Design review of a minibinder against a DksA/TraR zinc finger protein

The target was the zinc finger DksA/TraR C4-type domain-containing protein from Actinomycetes.

Target sequence: MEERAGIPEAQRRAAADRIDAARADSERLIGSLTRLWDDVVEASAMTNIDDEHDPEGSTVAFERAQLRDALKQARADLDDLDRAAERVRTGDYWVCERCGGPVPAERLDARPTARTCVACAEKTKG

Starting binder: MEELRKAAEEVIREGEEAMKNPESYIKAKDAIREKIFYLAEKLRKNKEGRSLLTALLIFYYRFRRAF

Here is the predicted structure of the unmutated complex.
């Protein structure tokens, strides 16, 4: 009876589990990026790479920028995952926030943070 | 170091192949994740591995967002 009236408990639990796993993965990635960031910063201080003529100095600065950007985005993913978990609890997880139609389960399996169906996602990109 | 480079290049190729469609991605993502973090741990202990480690983790970030 509950399956027809709303989201089946097994389906809700499976989605919550996938989001929890994605959160744990994001935290693991953030940890690895943070340790790498610290290593790059320490290496910069020890090598005194302020001279822009030094090719290794240019490489380190580029690596720092890449790492900063990746870390910022990985933390934003955690925020997105927290919001996705809330949508699972409220039942909105499977509903496109743009059109009200369904968000396909296979899309959510691959991208747990998706808020829109494929058609609406294409409209916002374009 | 050469062994780690070859392994990193191989797992990136595996990840790119898996990213071609959702079915292969879902089947492969856990194995690829564990290979990447294993290699990341090895590369972090080697000062010469820093640029490769950066590339590997940036790839993994992109891999996670494939769909």
């Amino acid at each position: 009876m509950e399956e027809r009236a709303g989201i089946p408990e097994a389906q809700r639990r499976a989605a919550a589990d996938r989001i929890d796993a994605a959160r744990a993965d994001s935290e693991r990635l953030i940890g690895s990026l943070t340790r790498l960031w610290d290593d790059v910063v320490e290496a910069s201080a020890m090598t005194n790479i302020d001279d822009e003529h030094d090719p290794e100095g240019s490489t380190v600065a580029f690596e720092r920028a890449q790492l900063r950007d990746a870390l910022k985005q990985a933390r934003a993913d955690l925020d997105d995952l927290d919001r996705a978990a809330e949508r699972v609890r409220t039942g909105d997880y499977w509903v496109c926030e743009r059109c009200g139609g369904p968000v396909p389960a296979e899309r959510l399996d691959a991208r747990p943070t998706a808020r829109t169906c494929v058609a609406c996602a294409e409209k916002t990109k374009g | 170091m050469e062994e780690l480079r070859k392994a990193a290049e191989e797992v990136i190729r595996e990840g790119e192949e898996a990213m071609k469609n959702p079915e292969s991605y879902i089947k492969a993502k856990d194995a690829i994740r564990e290979k990447i973090f294993y290699l990341a741990e090895k590369l972090r202990k080697n000062k010469e591995g820093r640029s490769l480690l950066t590339a590997l983790l940036i790839f993994y970030y992109r891999f996670r967002r494939a769909f």

All structures and binding outcomes here were predicted computationally, not measured.

The first mutant was R33->L/E34->P, in the binder's second helix, and the short verdict on its predicted binding was far worse. E34 lost its salt bridge to target R28, neither new residue held a contact, and the binder shifted. Proline probably distorted the helix. The starting design remained the baseline.

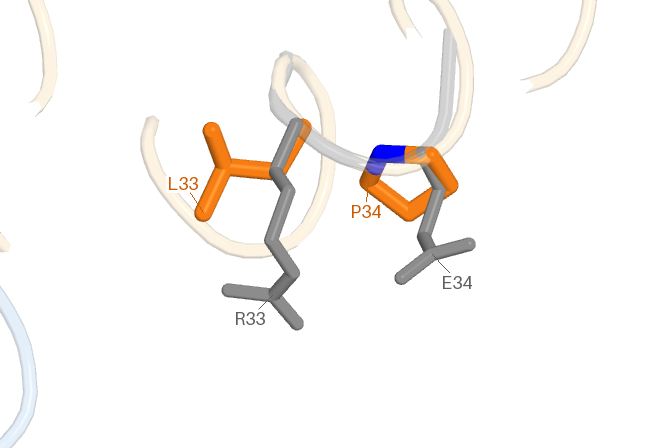
R33->L/E34->P, with the old binder laid onto the new pose; close-ups show old side chains in gray, new ones in orange and target residues, where near enough, in blue. These views use one predicted model apiece and draw its polar contacts as dashes; the text counts only contacts that most of the models share.

When I26->V/R33->A/F37->L was modeled, the complex was strongly destabilized. F37 had rested against target R28 and L29, whereas the smaller leucine only grazed R28, suggesting that this surface suited a ring. Position 26 also moved from target D109 to A110.

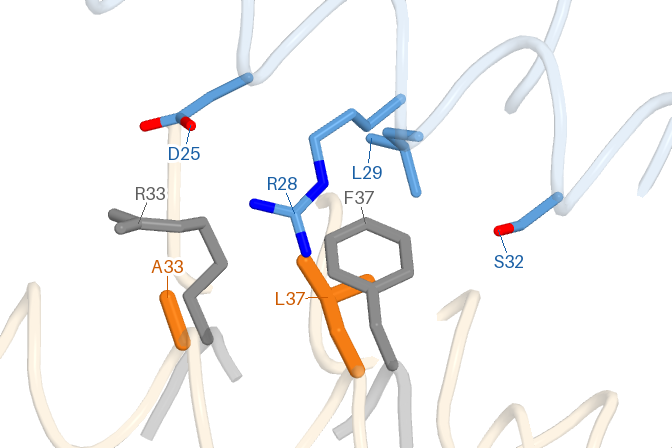
F37->L/R33->A beside target D25, R28, L29 and S32.

With R44->D/R50->A/L57->F in the sequence, predicted affinity was much lower. D44 paired with target R35, and F57, in the third helix, added contact with target L29. These gains apparently could not offset the loss of the salt bridges from R50 to target E63 and from R64 to target D25.

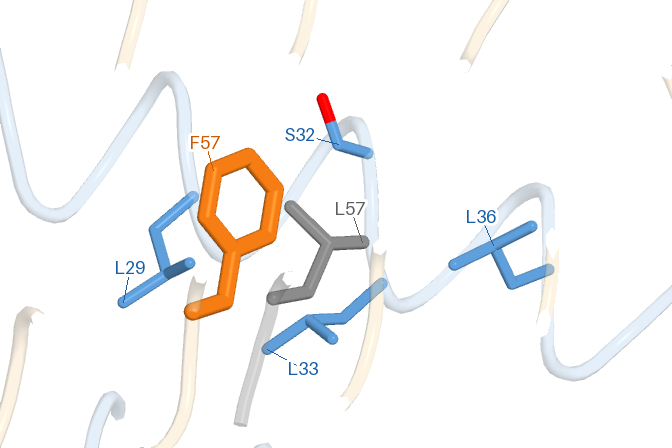
L57->F beside target L29, S32, L33 and L36.

For R33->I/F37->Y/T54->S, the prediction was, in brief, far worse. F37 had covered target R28 and L29, and T54 had met target L67. The mutant could not be placed reliably, so contacts could not explain the drop.

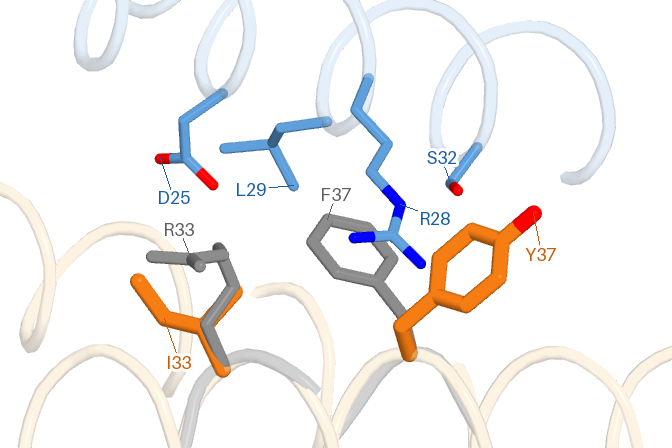
F37->Y/R33->I, laid onto the earlier design's pose, near target D25, R28, L29 and S32.

Modeling F37->L/R50->Y/F67->L gave a much less stable complex, with no dependable binding geometry. The edits removed the ring at 37, the charge that paired with target E63, and the terminal ring against target A110. Any of these could have mattered.

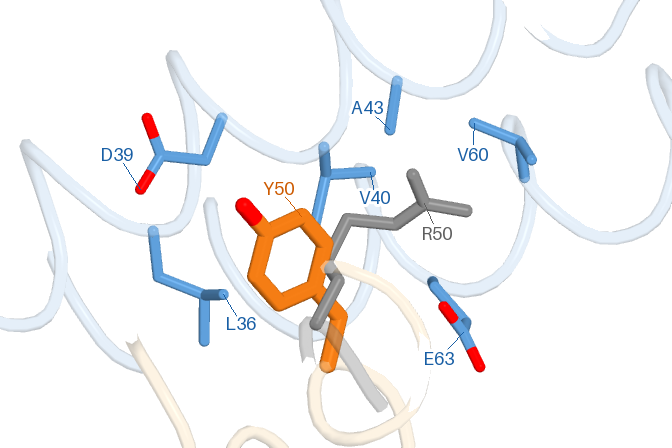
R50->Y near target L36, D39, V40 and E63.

Expected affinity fell sharply with F37->M/L57->I, and the binder's placement was uncertain. L57 had lain against target S32 and L33, a helical turn from the patch under F37. Both replacements were hydrophobic, which hinted that shape mattered as well.

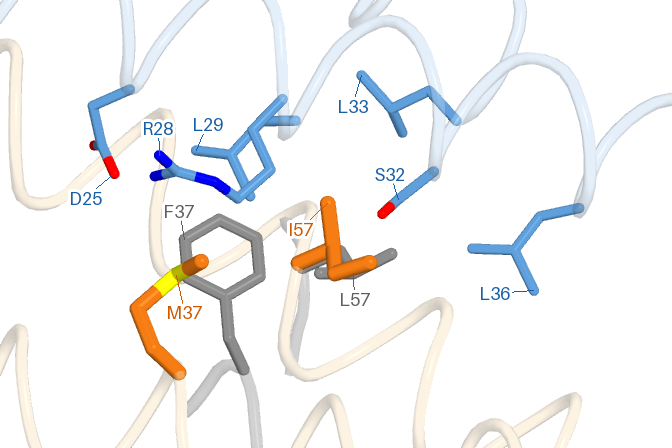
L57->I/F37->M near target R28, L29, S32 and L33.

The computed result for K29->N/R64->E came down to two words: much worse. R64, late in the third helix, had bridged target D25 and D77 and hydrogen-bonded to target S26. Glutamate exchanged all this for a backbone hydrogen bond with target R111, and was probably repelled by the acidic pair.

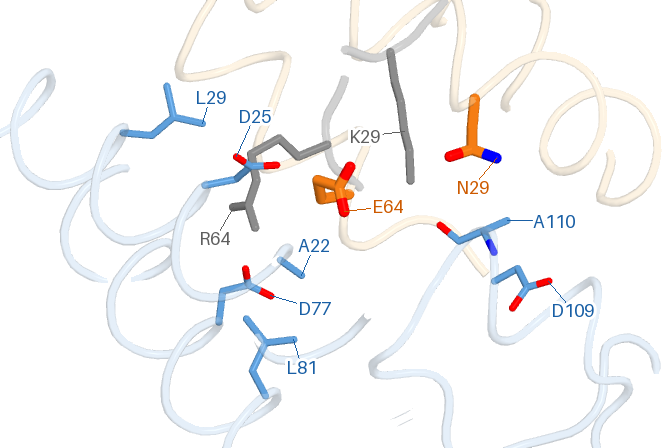
R64->E/K29->N with target D25, D77, D109 and A110.

When I26->L/F37->Y was modeled, the complex was stabilized. L26 reached target A110 as well as D109. Y37 kept a ring against target R28 and added a hydrogen bond to the backbone of target L29. Either edit could have helped, and the earlier failure with Y37 seemed to depend on its companion edits. This mutant became the baseline.

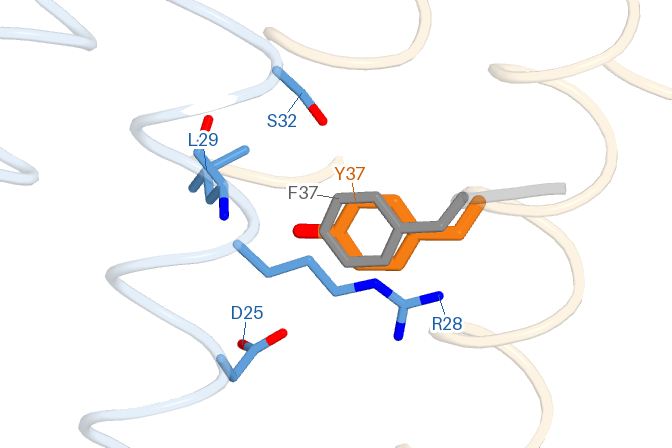
F37->Y beside target D25, R28, L29 and S32.

Once L26->K/R33->K/R44->M was in place, predicted affinity was lower. M44 lay against target S32 and R35 without arginine's like charge, but K26 let go of target D109 and A110, and binder Y25 also left target A110. Nonpolar packing at 26 seemed more useful than a charge, despite the nearby acid.

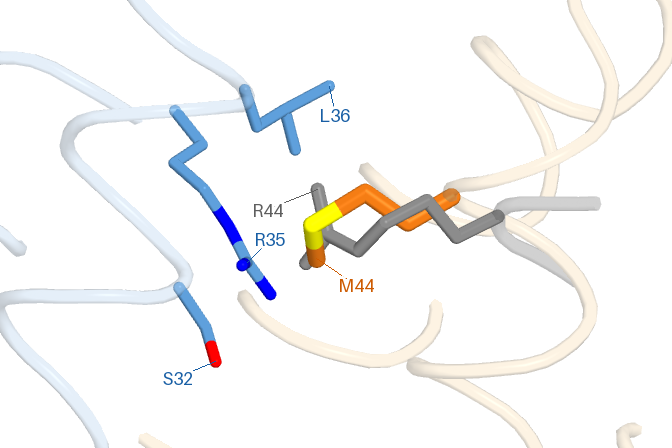
R44->M beside target S32, R35 and L36.

In short, T54->I/R65->L/F67->L was predicted to be far worse. I54 added contact with target L36, and L67 kept the contacts of F67. The likeliest cost lay at 65, where leucine gave up the salt bridge to target D77 and the packing against target Q73, though that edit was not isolated.

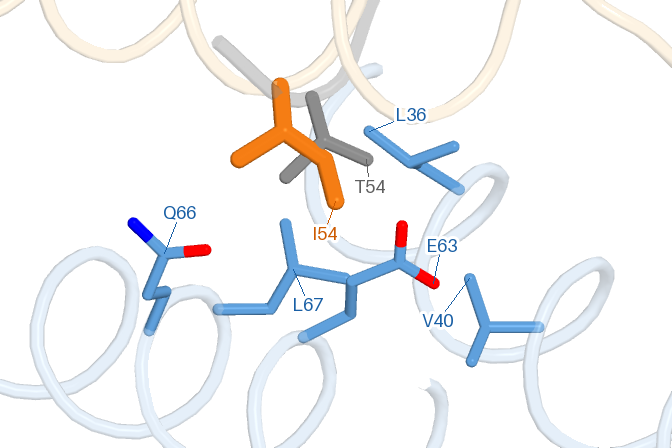
T54->I among target L36, V40, E63, Q66 and L67.

The modeled complex was destabilized by E34->N/R44->E/L53->V. E44 formed a salt bridge with target R35 and V53 still touched target L36, but N34 lost the pairing with target R28. An acid facing target R35 apparently did not make up for the other changes.

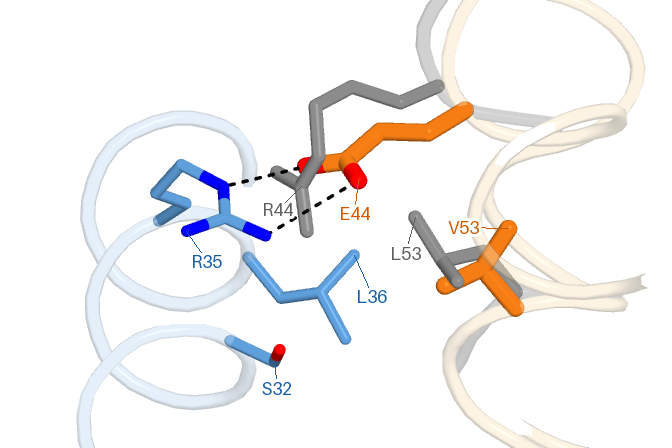
R44->E/L53->V beside target S32, R35 and L36.

With P22->I/Y25->F/Y61->R, predicted affinity was higher. Y61 had leaned on target A70 and Q73; arginine lay along target L29, hydrogen-bonded to target Q73 and paired with target D77, plausibly suiting that acidic area. In the second helix, I22 settled against target E106 and A110, where proline had made little contact, and F25 stayed on target A110. All three edits entered the baseline.

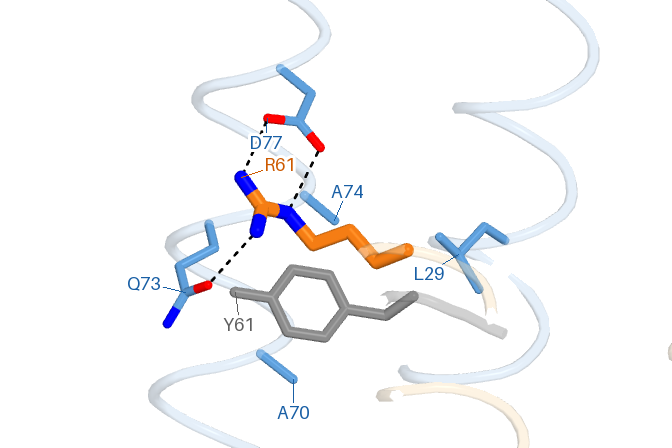
Y61->R among target L29, A70, Q73, A74 and D77.

In a word, the prediction for R44->F/R64->F/R65->V was worse. F44 spread over target S32, R35 and L36, but F64 lost the polar bonds to target A22, D25 and S26, and V65 lost the salt bridges to target D77 and D80. Nonpolar side chains seemed a poor match for this acidic patch.

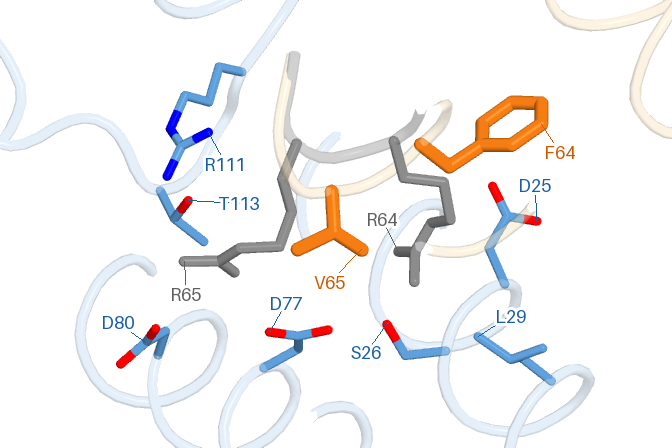
R64->F/R65->V near target D25, S26, D77, D80 and R111.

When L26->Y/I58->Q was modeled, the complex was greatly destabilized. Y26 kept target D109 but lost A110, while Q58 only brushed target Q66 and A70, where isoleucine had packed. Extra bulk at 26 or polarity at 58 may have loosened the fit.

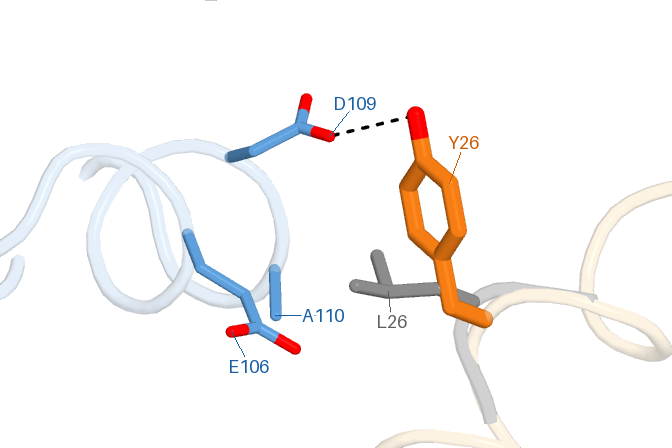
L26->Y beside target E106, D109 and A110.

Expected affinity rose once K29->R/L53->A/T54->I was introduced. K29 had held no lasting contact, whereas R29 bonded to both the side chain and backbone of target D109. I54 extended from target L67 to L36, E63 and Q66, and A53 still touched target L36. Since I54 had also appeared in a losing mutant, its companions evidently mattered; the smaller A53 may have given it room. This mutant became the baseline.

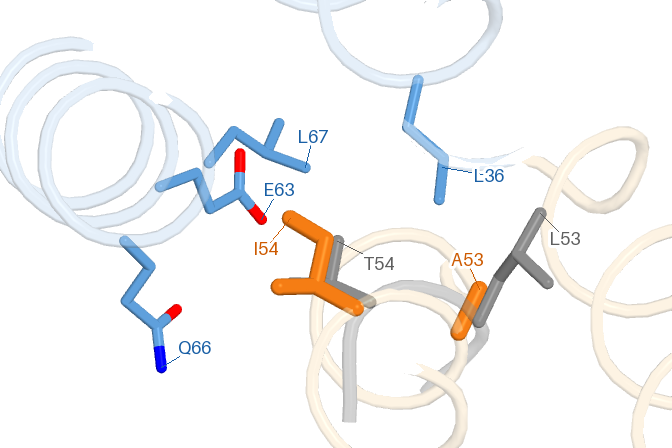
T54->I/L53->A among target L36, E63, Q66 and L67.

One word summed up the computed effect of E34->D/R44->L/R50->L: worse. The leucines kept some packing but lost the salt bridges from R44 to target D39 and from R50 to target E63. D34 no longer paired with target R28, probably because aspartate was too short.

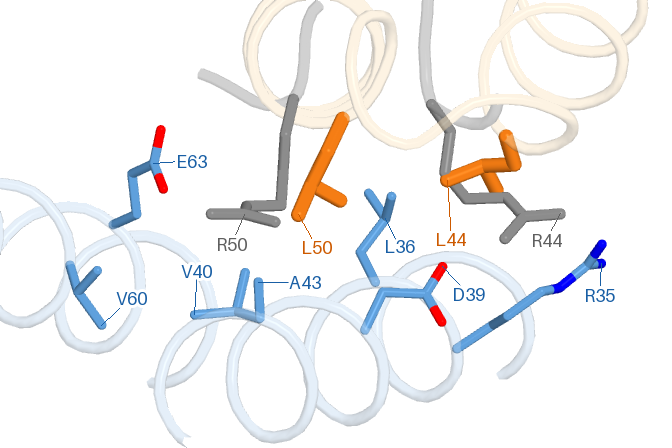
R50->L/R44->L near target R35, L36, D39, V40 and E63.

Modeling A53->S/L57->P left the complex far less stable. S53 lost target L36, P57 lost leucine's hold on target L29, S32 and L33, and the binder moved. A proline midway along the third helix likely disturbed the backbone as well as removing central packing.

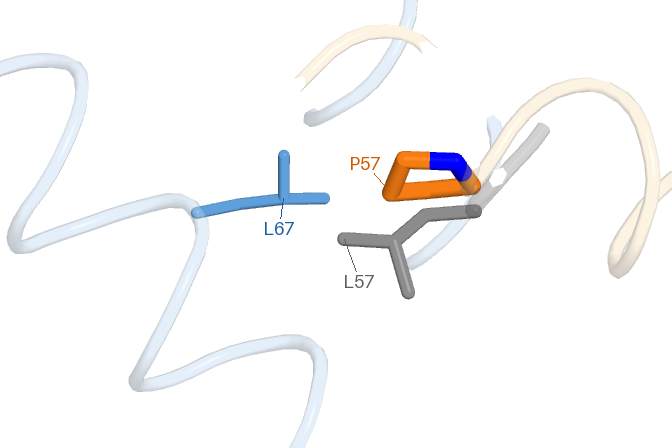
L57->P near target L67, with the old binder laid onto the new pose.

With Y60->H/R65->M in the sequence, predicted affinity was much lower. H60 kept the hydrogen bond to target D25 but not the packing, and M65 lost its bonds to target D77 and R111. Binder I22 and F25 also came off target A110, suggesting that the effect spread to the second helix.

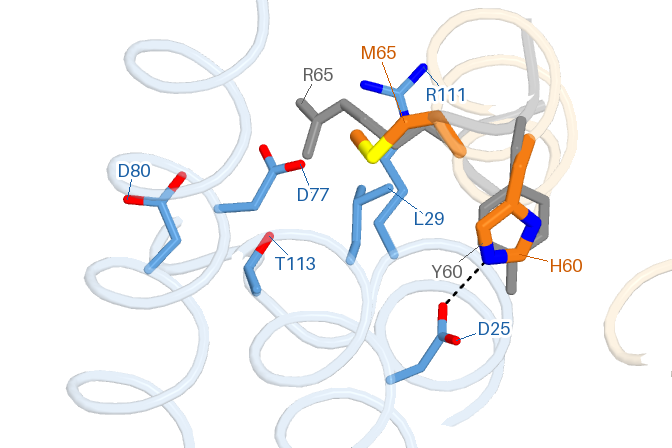
R65->M/Y60->H near target D25, L29, D77, D80 and R111.

The best design overall combined I26->L/F37->Y, P22->I/Y25->F/Y61->R and K29->R/L53->A/T54->I, and was predicted to bind far better than the start.

Final binder: MEELRKAAEEVIREGEEAMKNIESFLKARDAIREKIYYLAEKLRKNKEGRSLAIALLIFYRRFRRAF

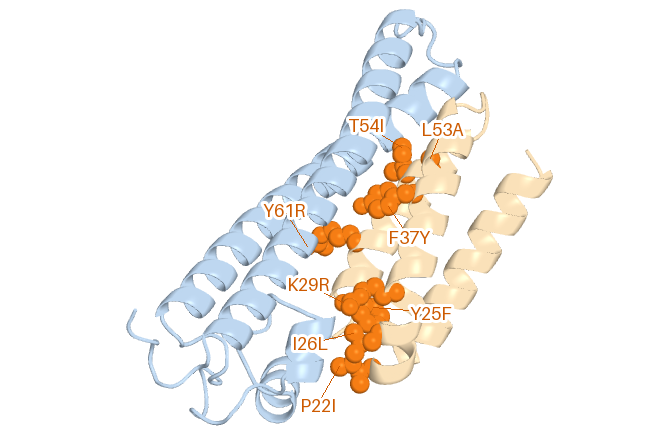
The final complex, with the target in pale blue, the binder in pale orange and side chains that differ from the start as orange spheres.

Because every mutant combined edits, preferences at single positions remained inferences. The predictions favored a third helix with a nonpolar center: I54 against target L36 and L67, L57 against target L29, S32 and L33, and I58 against target A70, with alanine sufficient at 53. Beyond that center they favored Y60 and arginines at 61, 64 and 65, facing the acidic area around target D25 and D77. At the other end, they favored R50 paired with target E63.

On the second helix, the predictions favored an aromatic residue at 37 over target R28 and L29, glutamate at 34 to reach target R28, nonpolar residues at 22, 25 and 26 around target A110, and R29 beside target D109. They disfavored mutants that put proline within these helices, removed the ring at 37, placed lysine or tyrosine at 26, or replaced the arginines at 50, 64 or 65. Binder R44 looked mismatched beside target R35, but it paired with target D39 in the final model, and no mutant that replaced it improved predicted binding.